# Side-chain recognition between a minibinder and a bacterial DUF2200 protein

The surface that this binder covers on its target, a bacterial DUF2200 domain-containing protein, has three parts: a basic stretch at the N-terminus, a helical face with nonpolar side chains bordered by lysine and arginine, and a neighbouring loop bearing cysteine and tyrosine. The binder is a helical miniprotein of 69 residues.

Target sequence: MARHRIFSTAVASVYPHYVAKAERKGRSRREVDEVICWLTGYDEAGLADVIARQVDLETFFAQAPRVNPNAALITGVICGYRVEEIEDPLMQQIRWMDKLVDEVARGKKMTSILRSGTPGAPAGTSSPPPSD

Starting binder sequence: GLSPRRRRLIRMAEILYQRLTDEQFDVILQGVFDSDMPREEVVARARAVGLSPEDALLVLNYFSGAYRQ

Predicted complex (target, then binder):
Amino acid sequence: MARHRIFSTAVASVYPHYVAKAERKGRSRREVDEVICWLTGYDEAGLADVIARQVDLETFFAQAPRVNPNAALITGVICGYRVEEIEDPLMQQIRWMDKLVDEVARGKKMTSILRSGTPGAPAGTSSPPPSD
Amino acid sequence: GLSPRRRRLIRMAEILYQRLTDEQFDVILQGVFDSDMPREEVVARARAVGLSPEDALLVLNYFSGAYRQ
């Protein structure tokens, strides 16, 4: 099968749609950024750079500083998909991001969205760069 | 298992998806990543850029997983 065209689509091409979705429901761009950064380990400056440089979704996730291990706790349906049933790892990561933004737009508390397995705790991400 | 009809629809959607112009593709992205946008609005925007309602729905259903469930 041909590779999904979405994989070569810039984050900058998707991000405005996420912000529009959230803002239509009275949520903020900051909350969108927060869930994206939680999922990927980018900080605010890193996400802004990805957007400014037109980095595509495949590269965005491949170069993510730390995909949050608690992303595995994300379950349920987004756009007709059960995210936990997606086989393609990159598609799953994209749908994890979709699901988190959807939850922001649905008015869920950030503490519920950022799965309570301590999203900032770096058990799986303190690769100091070398040591924990 | 997928039914034969669903398998055919998936293949048709995949072929169409590869042929979309950049403008048409952006309209589909709006419908995919802004899931609160009503389907009829996505279709109306698609028509404005030369994508028939039927084709727009085919690709949207593909992205939503309707044919893979």
């Amino acid at each position: 099968m041909a590779r999904h065209r979405i994989f070569s689509t810039a984050v900058a091409s998707v991000y405005p749609h996420y912000v529009a979705k959230a803002e239509r429901k009275g949520r903020s761009r900051r909350e969108v950024d927060e869930v994206i950064c939680w999922l990927t380990g980018y900080d605010e400056a890193g996400l802004a750079d990805v957007i400014a440089r037109q980095v595509d979704l495949e590269t965005f996730f491949a170069q993510a500083p730390r995909v949050n291990p608690n992303a595995a706790l994300i379950t349920g349906v987004i756009c007709g998909y059960r995210v936990e049933e997606i086989e393609d790892p990159l598609m799953q990561q994209i749908r994890w991001m979709d699901k988190l933004v959807d939850e922001v737009a649905r008015g869920k508390k950030m503490t519920s969205i950022l799965r309570s397995g301590t999203p900032g705790a770096p058990a799986g991400t303190s690769s100091p760069p070398p040591s924990d | 298992g997928l039914s034969p009809r669903r398998r055919r629809l998936i293949r048709m959607a995949e072929i169409l998806y590869q042929r979309l112009t950049d403008e048409q593709f952006d309209v589909i992205l709006q419908g995919v990543f802004d899931s609160d946008m009503p389907r009829e609005e996505v279709v109306a925007r698609a028509r404005a850029v030369g994508l028939s309602p039927e084709d727009a729905l085919l690709v949207l259903n593909y992205f939503s997983g309707a044919y893979r469930q």

All structures and binding outcomes here are predictions, with no experimental measurement behind them. Each candidate is made by mutating the incumbent, the best binder so far, and is compared with it. The starting sequence is the first incumbent.

1. The first candidate changes F to Y at position 63 and Q to I at position 69. Binder F63, in the fourth helix, hydrogen-bonds through its backbone to target R95, while the terminal Q69 has no steady partner. Against the incumbent, predicted binding is equivalent, and neither mutation is kept. The tyrosine rests against target H4 and hydrogen-bonds to it, perhaps trading one interaction for another of similar worth. The isoleucine remains free.

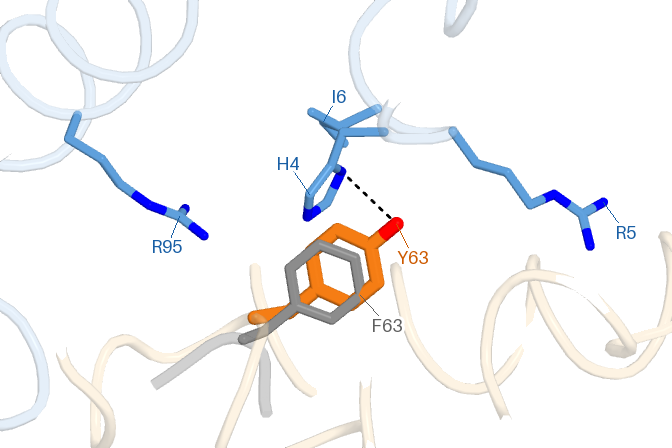
F to Y at position 63, with the old side chain gray, the new one orange, and target H4, R5, I6 and R95 blue. In every panel, a dashed line is a polar contact in that particular model; the description keeps to bonds found in a majority of the models.

2. The mutation is Y to Q at position 17, in the first helix. The tyrosine lies against target H4 and R5 and exchanges hydrogen bonds with R5. The sequence containing glutamine is predicted to bind more tightly and becomes the incumbent. Its amide bonds to the backbone of target R3 and R5, suggesting that a flexible polar group suits this exposed main chain. Binder L29 and V32 also gain contacts.

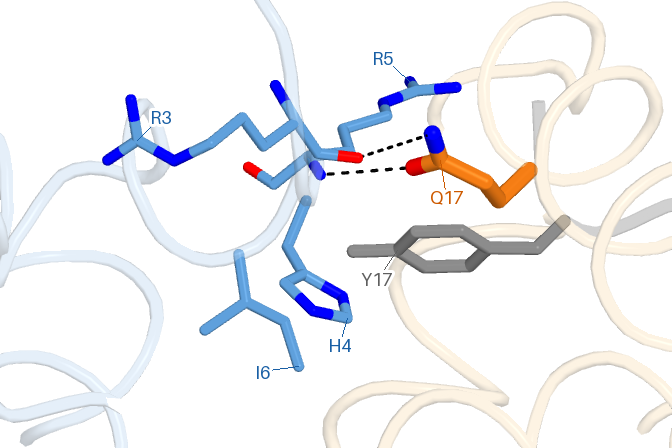
Y to Q at position 17, beside target R3, H4, R5 and I6.

3. This candidate changes L to V at position 20, a loop residue whose backbone hydrogen-bonds to target R5. Its predicted binding underperforms the incumbent, so leucine stays. The hydrogen bond survives, and the contacts do not explain the loss. A side chain branched close to the backbone may suit the loop less well.

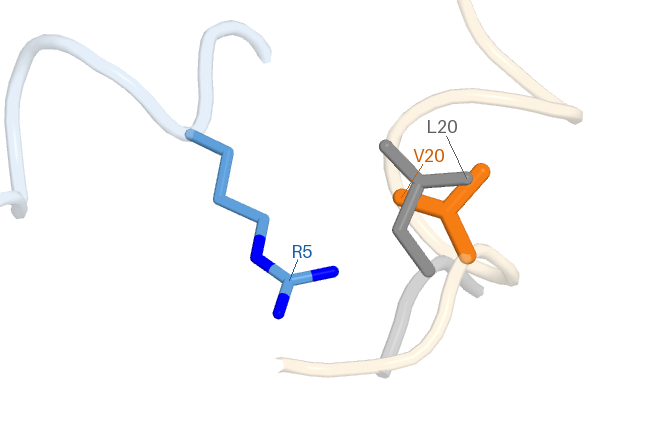
L to V at position 20, with target R5.

4. The mutation is F to V at position 33, at the end of the second helix, where the ring sits among target I6, V14, Y18, I94 and D98. Relative to the incumbent, the computed result is better, and valine is carried forward. It settles against target H17 and Y18, and its backbone bonds to target K21. Although some nonpolar contacts disappear elsewhere, the smaller residue may let the helix seat more comfortably.

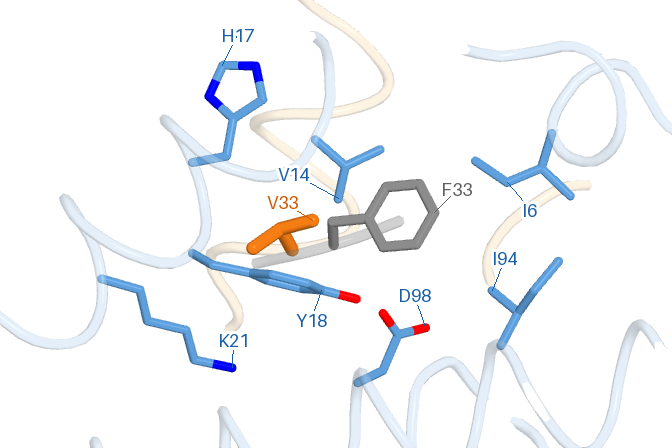
F to V at position 33, among target I6, V14, H17, Y18, K21, I94 and D98.

5. Two mutations come together, F to L at position 63 and S to R at position 64. The phenylalanine touches target H4 and bonds through its backbone to target R95, and the serine shares a main-chain hydrogen bond with target G80. The sequence containing both is predicted to bind more tightly and takes over as incumbent. Leucine preserves the R95 bond, while arginine lies against target C79. A better fit beside the target's loop is plausible, but neither mutation can be credited alone.

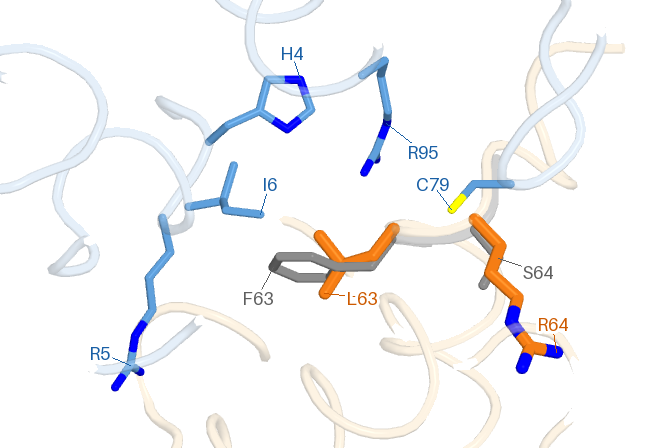
F to L at position 63 and S to R at position 64, near target H4, C79 and R95.

6. This candidate changes V to F at position 33, where valine meets target H17, Y18 and K21. Its modelled binding falls short of the incumbent's, and valine remains. The ring returns to the patch around target I6, V14 and I94, giving up the H17 contact and the backbone bond to K21. As in candidate 4, a broader reach appears to be worth less than the seating that valine allows.

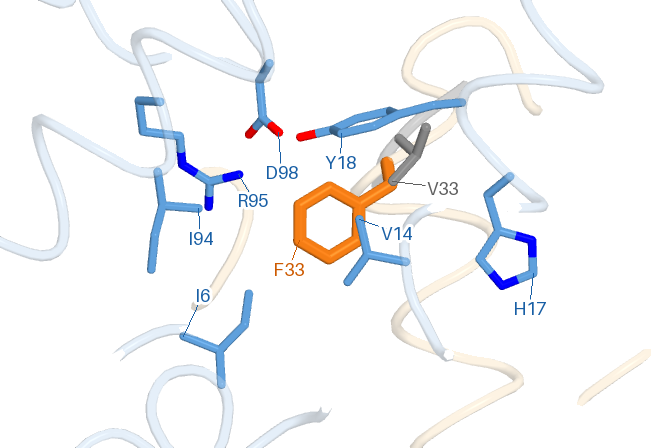
V to F at position 33, with target I6, V14, H17, Y18 and I94.

7. The mutations are F to E at position 25 and V to F at position 33. Binder F25, in the second helix, leans on target R5, and the valine adjoins target H17 and Y18. Against the incumbent, the prediction is far worse, and both are dropped. Glutamate forms a salt bridge with R5, but the binder shifts and its Q17 loses hold of that residue. Since the loss exceeds that of candidate 6, the glutamate probably adds harm of its own.

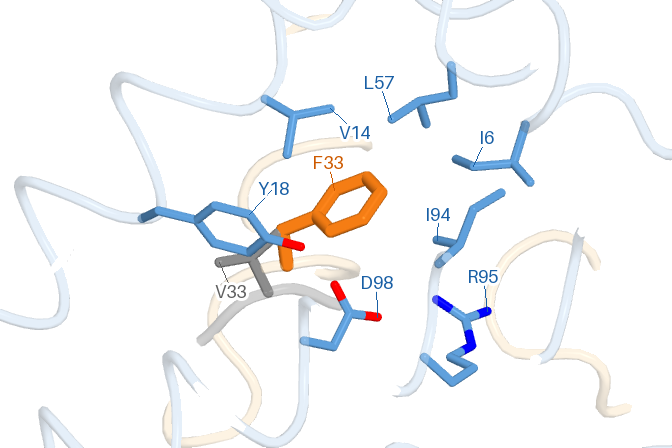
V to F at position 33, among target I6, V14, Y18 and D98.

8. The mutation is Q to Y at position 17, replacing the amide that bonds to the backbone of target R3 and R5. The sequence containing tyrosine is predicted to bind more loosely, so glutamine stays. The ring covers target H4 and R5 without supplying those side-chain bonds, and binder Y62 and L63 also lose hydrogen bonds. This supports the reading of candidate 2.

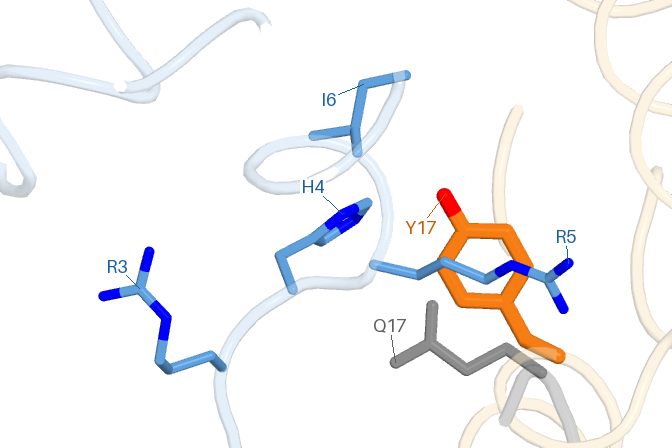
Q to Y at position 17, beside target R3, H4, R5 and I6.

9. Here F to E at position 25 is made alone, removing the ring that rests on target R5. The variant's predicted binding underperforms the incumbent by a wide margin, and it is set aside. No reliable bound arrangement emerges, so no new contacts can be described. A carboxylate seemingly cannot replace an aromatic face, which may both cover the arginine and support the binder's own fold.

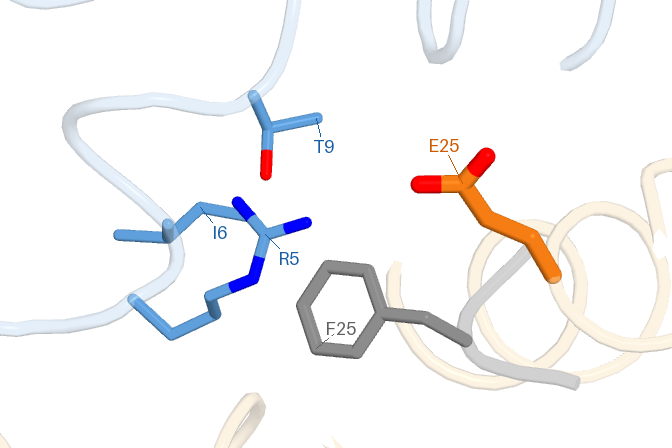
F to E at position 25, with target R5, I6 and T9.

10. This candidate changes L to F at position 20, the loop residue that meets target R5 through its backbone. Compared with the incumbent, the computed result is far worse, and leucine is retained. The variant cannot be placed on the target with confidence. With valine also disfavored, the loop may need the particular shape of leucine to present its backbone.

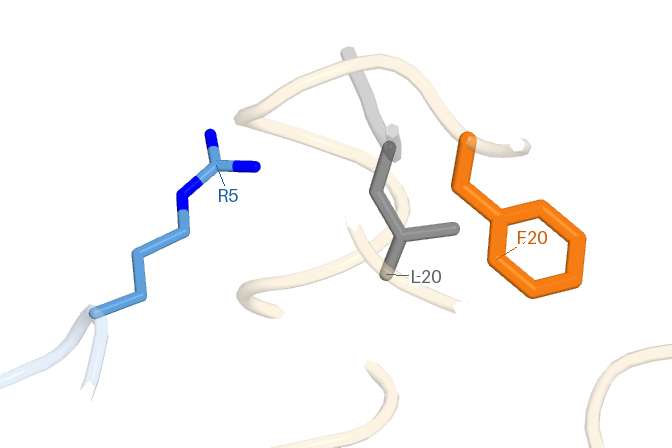
L to F at position 20, laid onto the incumbent's pose beside target R5.

11. The mutations are Q to Y at position 17 and F to E at position 25. Both old residues lie against target R5, and the glutamine also bonds to target R3. The sequence containing the pair is predicted to bind far more loosely and is discarded. Tyrosine touches R5 and bonds to target T9, while glutamate finds no lasting partner. Binder L20 and D22 both release R5, suggesting that the contacts around this arginine depend on one another.

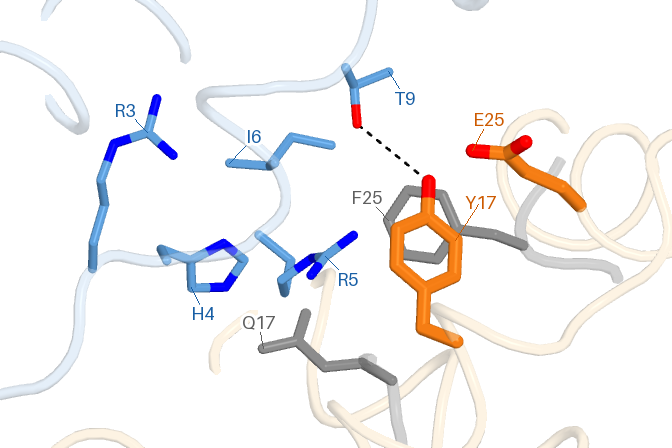
Q to Y at position 17 and F to E at position 25, near target R3, R5 and T9.

12. This candidate changes Q to F at position 30 and D to Q at position 34. Binder Q30 rests on target H17, and D34, in the following loop, forms a salt bridge with target R24. The variant's predicted binding parallels that of the incumbent, which stays. The phenylalanine only grazes H17, while the new glutamine hydrogen-bonds to R24 and touches target K21. Neutral contacts may stand in for the ion pair, or the mutations may offset each other.

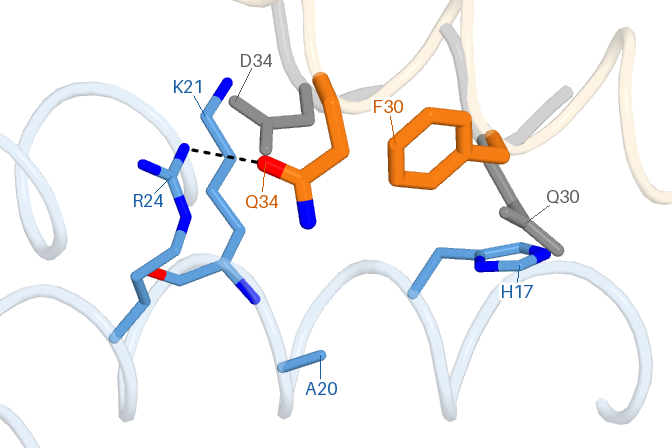
Q to F at position 30 and D to Q at position 34, with target H17, K21 and R24.

13. The mutation is Q to M at position 30, where the second helix passes target H17. Against the incumbent, modelled binding is equivalent, and glutamine is kept. Methionine lies on the same histidine, and the backbone of binder D26 gains a hydrogen bond to it. The contact apparently has no special need for an amide.

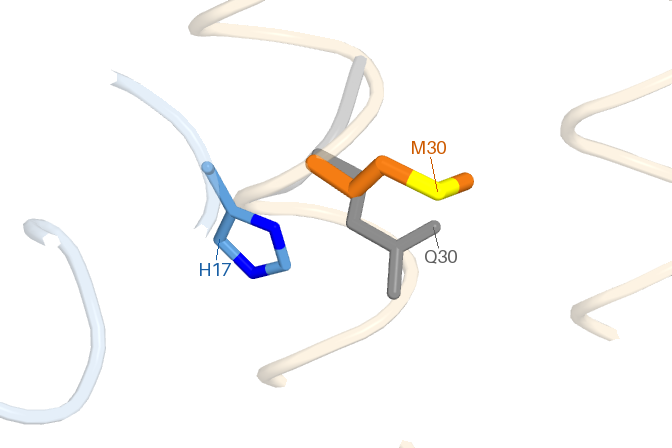
Q to M at position 30, beside target H17.

14. The mutations are V to M at position 32 and R to T at position 64. The valine scarcely reaches target C79 and R95, and the arginine lies against C79. The sequence containing both is predicted to bind more tightly and becomes the incumbent. Methionine spans target I6 and C79, threonine keeps the C79 contact, and binder L29 and L63 gain packing against target S13 and I6, respectively. The longer methionine may fill a gap, though its share of the gain is not isolated.

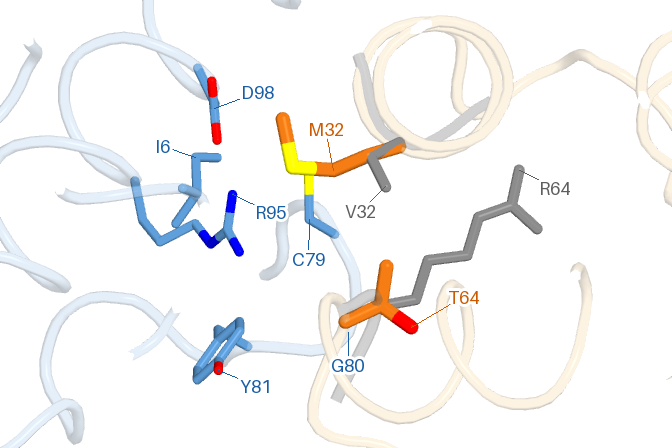
V to M at position 32 and R to T at position 64, near target I6, C79, Y81 and R95.

15. This candidate changes L to Y at position 29 and Y to S at position 62. The leucine nestles among target I6, S13 and V14, and the old tyrosine both touches and hydrogen-bonds to target H4. Predicted binding falls far below the incumbent's, and neither mutation is kept. Binder Y29 no longer meets S13, and binder S62 leaves H4, bonding through its backbone to target Y81. Crowding at position 29, loss of the ring at position 62, or both could be responsible.

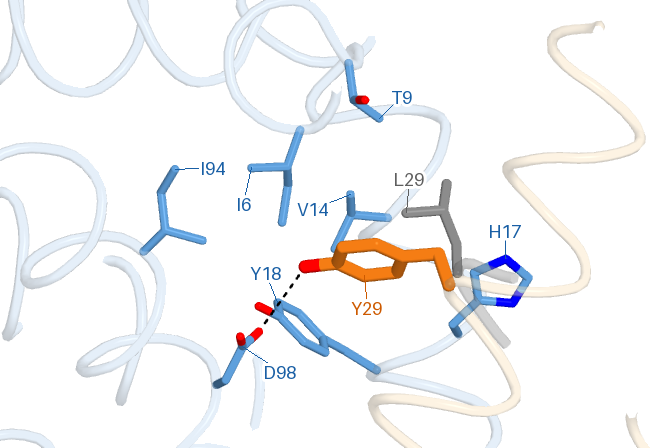
L to Y at position 29, among target I6, T9, V14, H17 and Y18.

16. The mutation is Q to N at position 17, shortening by one carbon the side chain that bonds to the backbone of target R3 and R5. The sequence containing asparagine is expected to bind far more loosely, so glutamine remains. Asparagine still touches R5 and keeps the bond from its own backbone, but the side-chain bonds vanish. Because the amide is the same, reach is the likely explanation.

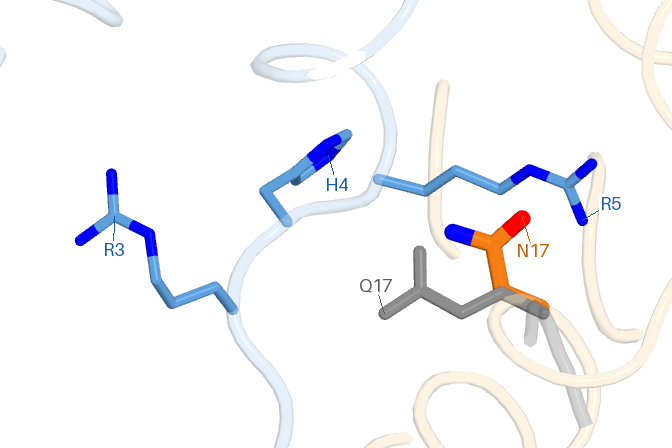
Q to N at position 17, with target R3, H4 and R5.

17. This candidate changes Q to D at position 17, again replacing the amide held against target R3 and R5. Its computed binding greatly underperforms the incumbent, and it is dropped. Aspartate forms a salt bridge with R5 but, like asparagine, makes no side-chain bond to the target's backbone. Complementary charge does not appear to compensate.

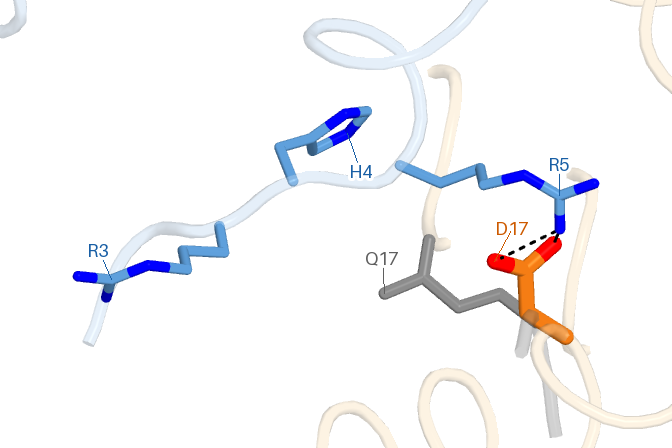
Q to D at position 17, with target R3, H4 and R5.

18. The mutation is S to L at position 35, a loop site in faint contact with target K21, D102 and R106. Relative to the incumbent, the prediction is worse, and serine stays. Leucine merely brushes target I78, while binder L29 and L63 come away from target I6. A bulky nonpolar group may fit poorly in these charged surroundings and disturb packing farther along.

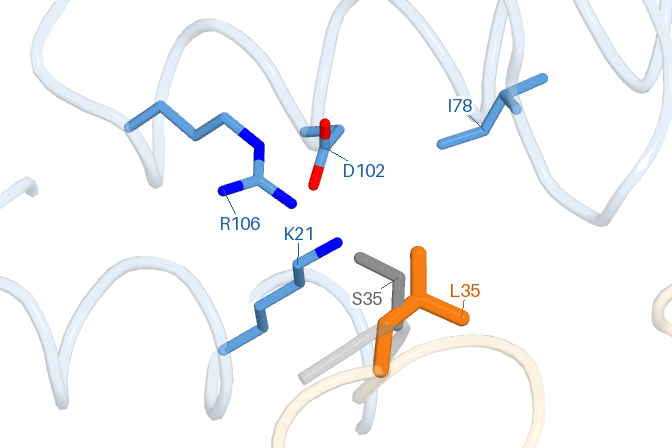
S to L at position 35, near target K21, I78, D102 and R106.

19. The mutations are F to W at position 25 and T to S at position 64, whose old side chains meet target R5 and C79, respectively. The sequence containing both is predicted to bind about as tightly as the incumbent, which is retained. Tryptophan covers target R5 and I6 and bonds to target T9, and serine still touches C79. A larger aromatic seems acceptable at position 25, although opposing effects cannot be excluded.

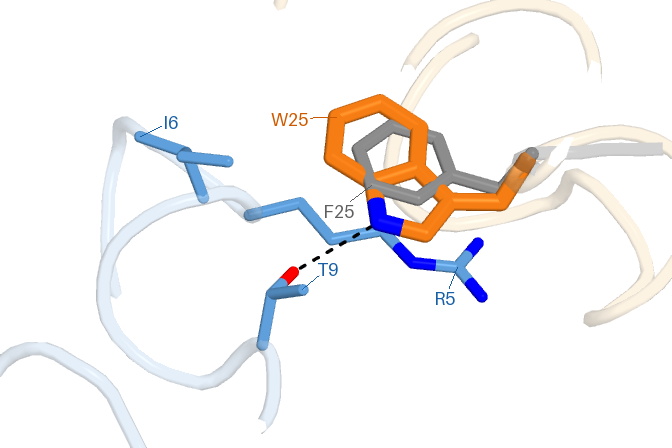
F to W at position 25, beside target R5, I6 and T9.

The best design overall is candidate 14, which is predicted to bind far better than the start and has a confidently modelled interface. It carries Y to Q at position 17, V to M at position 32, F to V at position 33, F to L at position 63 and S to T at position 64.

Final binder sequence: GLSPRRRRLIRMAEILQQRLTDEQFDVILQGMVDSDMPREEVVARARAVGLSPEDALLVLNYLTGAYRQ

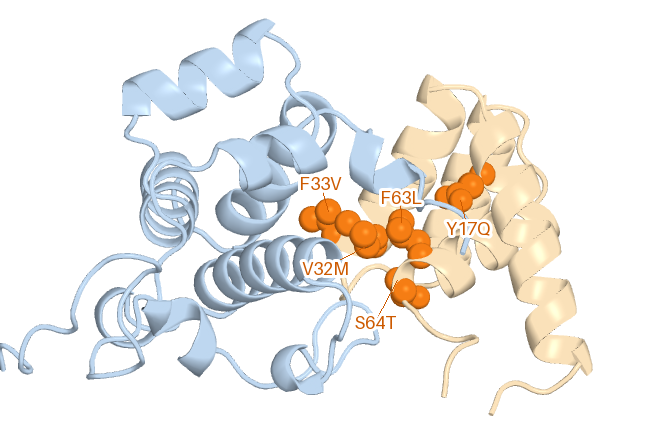
The final complex, with the target pale blue, the binder pale orange, and side chains that differ from the start shown as orange spheres.

The predictions favor, above all, a binder that surrounds target R5. Glutamine at position 17 reaches the target's backbone, leucine at 20 offers a main-chain hydrogen bond, aspartate at 22 supplies a salt bridge, and an aromatic ring at 25 covers the arginine. Tyrosine or the shorter asparagine and aspartate at 17 are disfavored, as are valine or phenylalanine at 20 and glutamate at 25. Basic as this patch is, added acids at 17 and 25 go with large predicted losses.

Along the target's helical face, the predictions favor compact valine over phenylalanine at binder position 33, against target H17 and Y18. Leucine at 29, methionine at 32, tyrosine at 62, leucine at 63 and threonine at 64 complete the packing around target H4, I6 and C79, though the evidence for each comes from paired mutations. Binder D34 and D36 pair with target R24 and K25. Positions 30 and 34 appear tolerant of change, whereas position 35 is better served by a small polar serine than by leucine.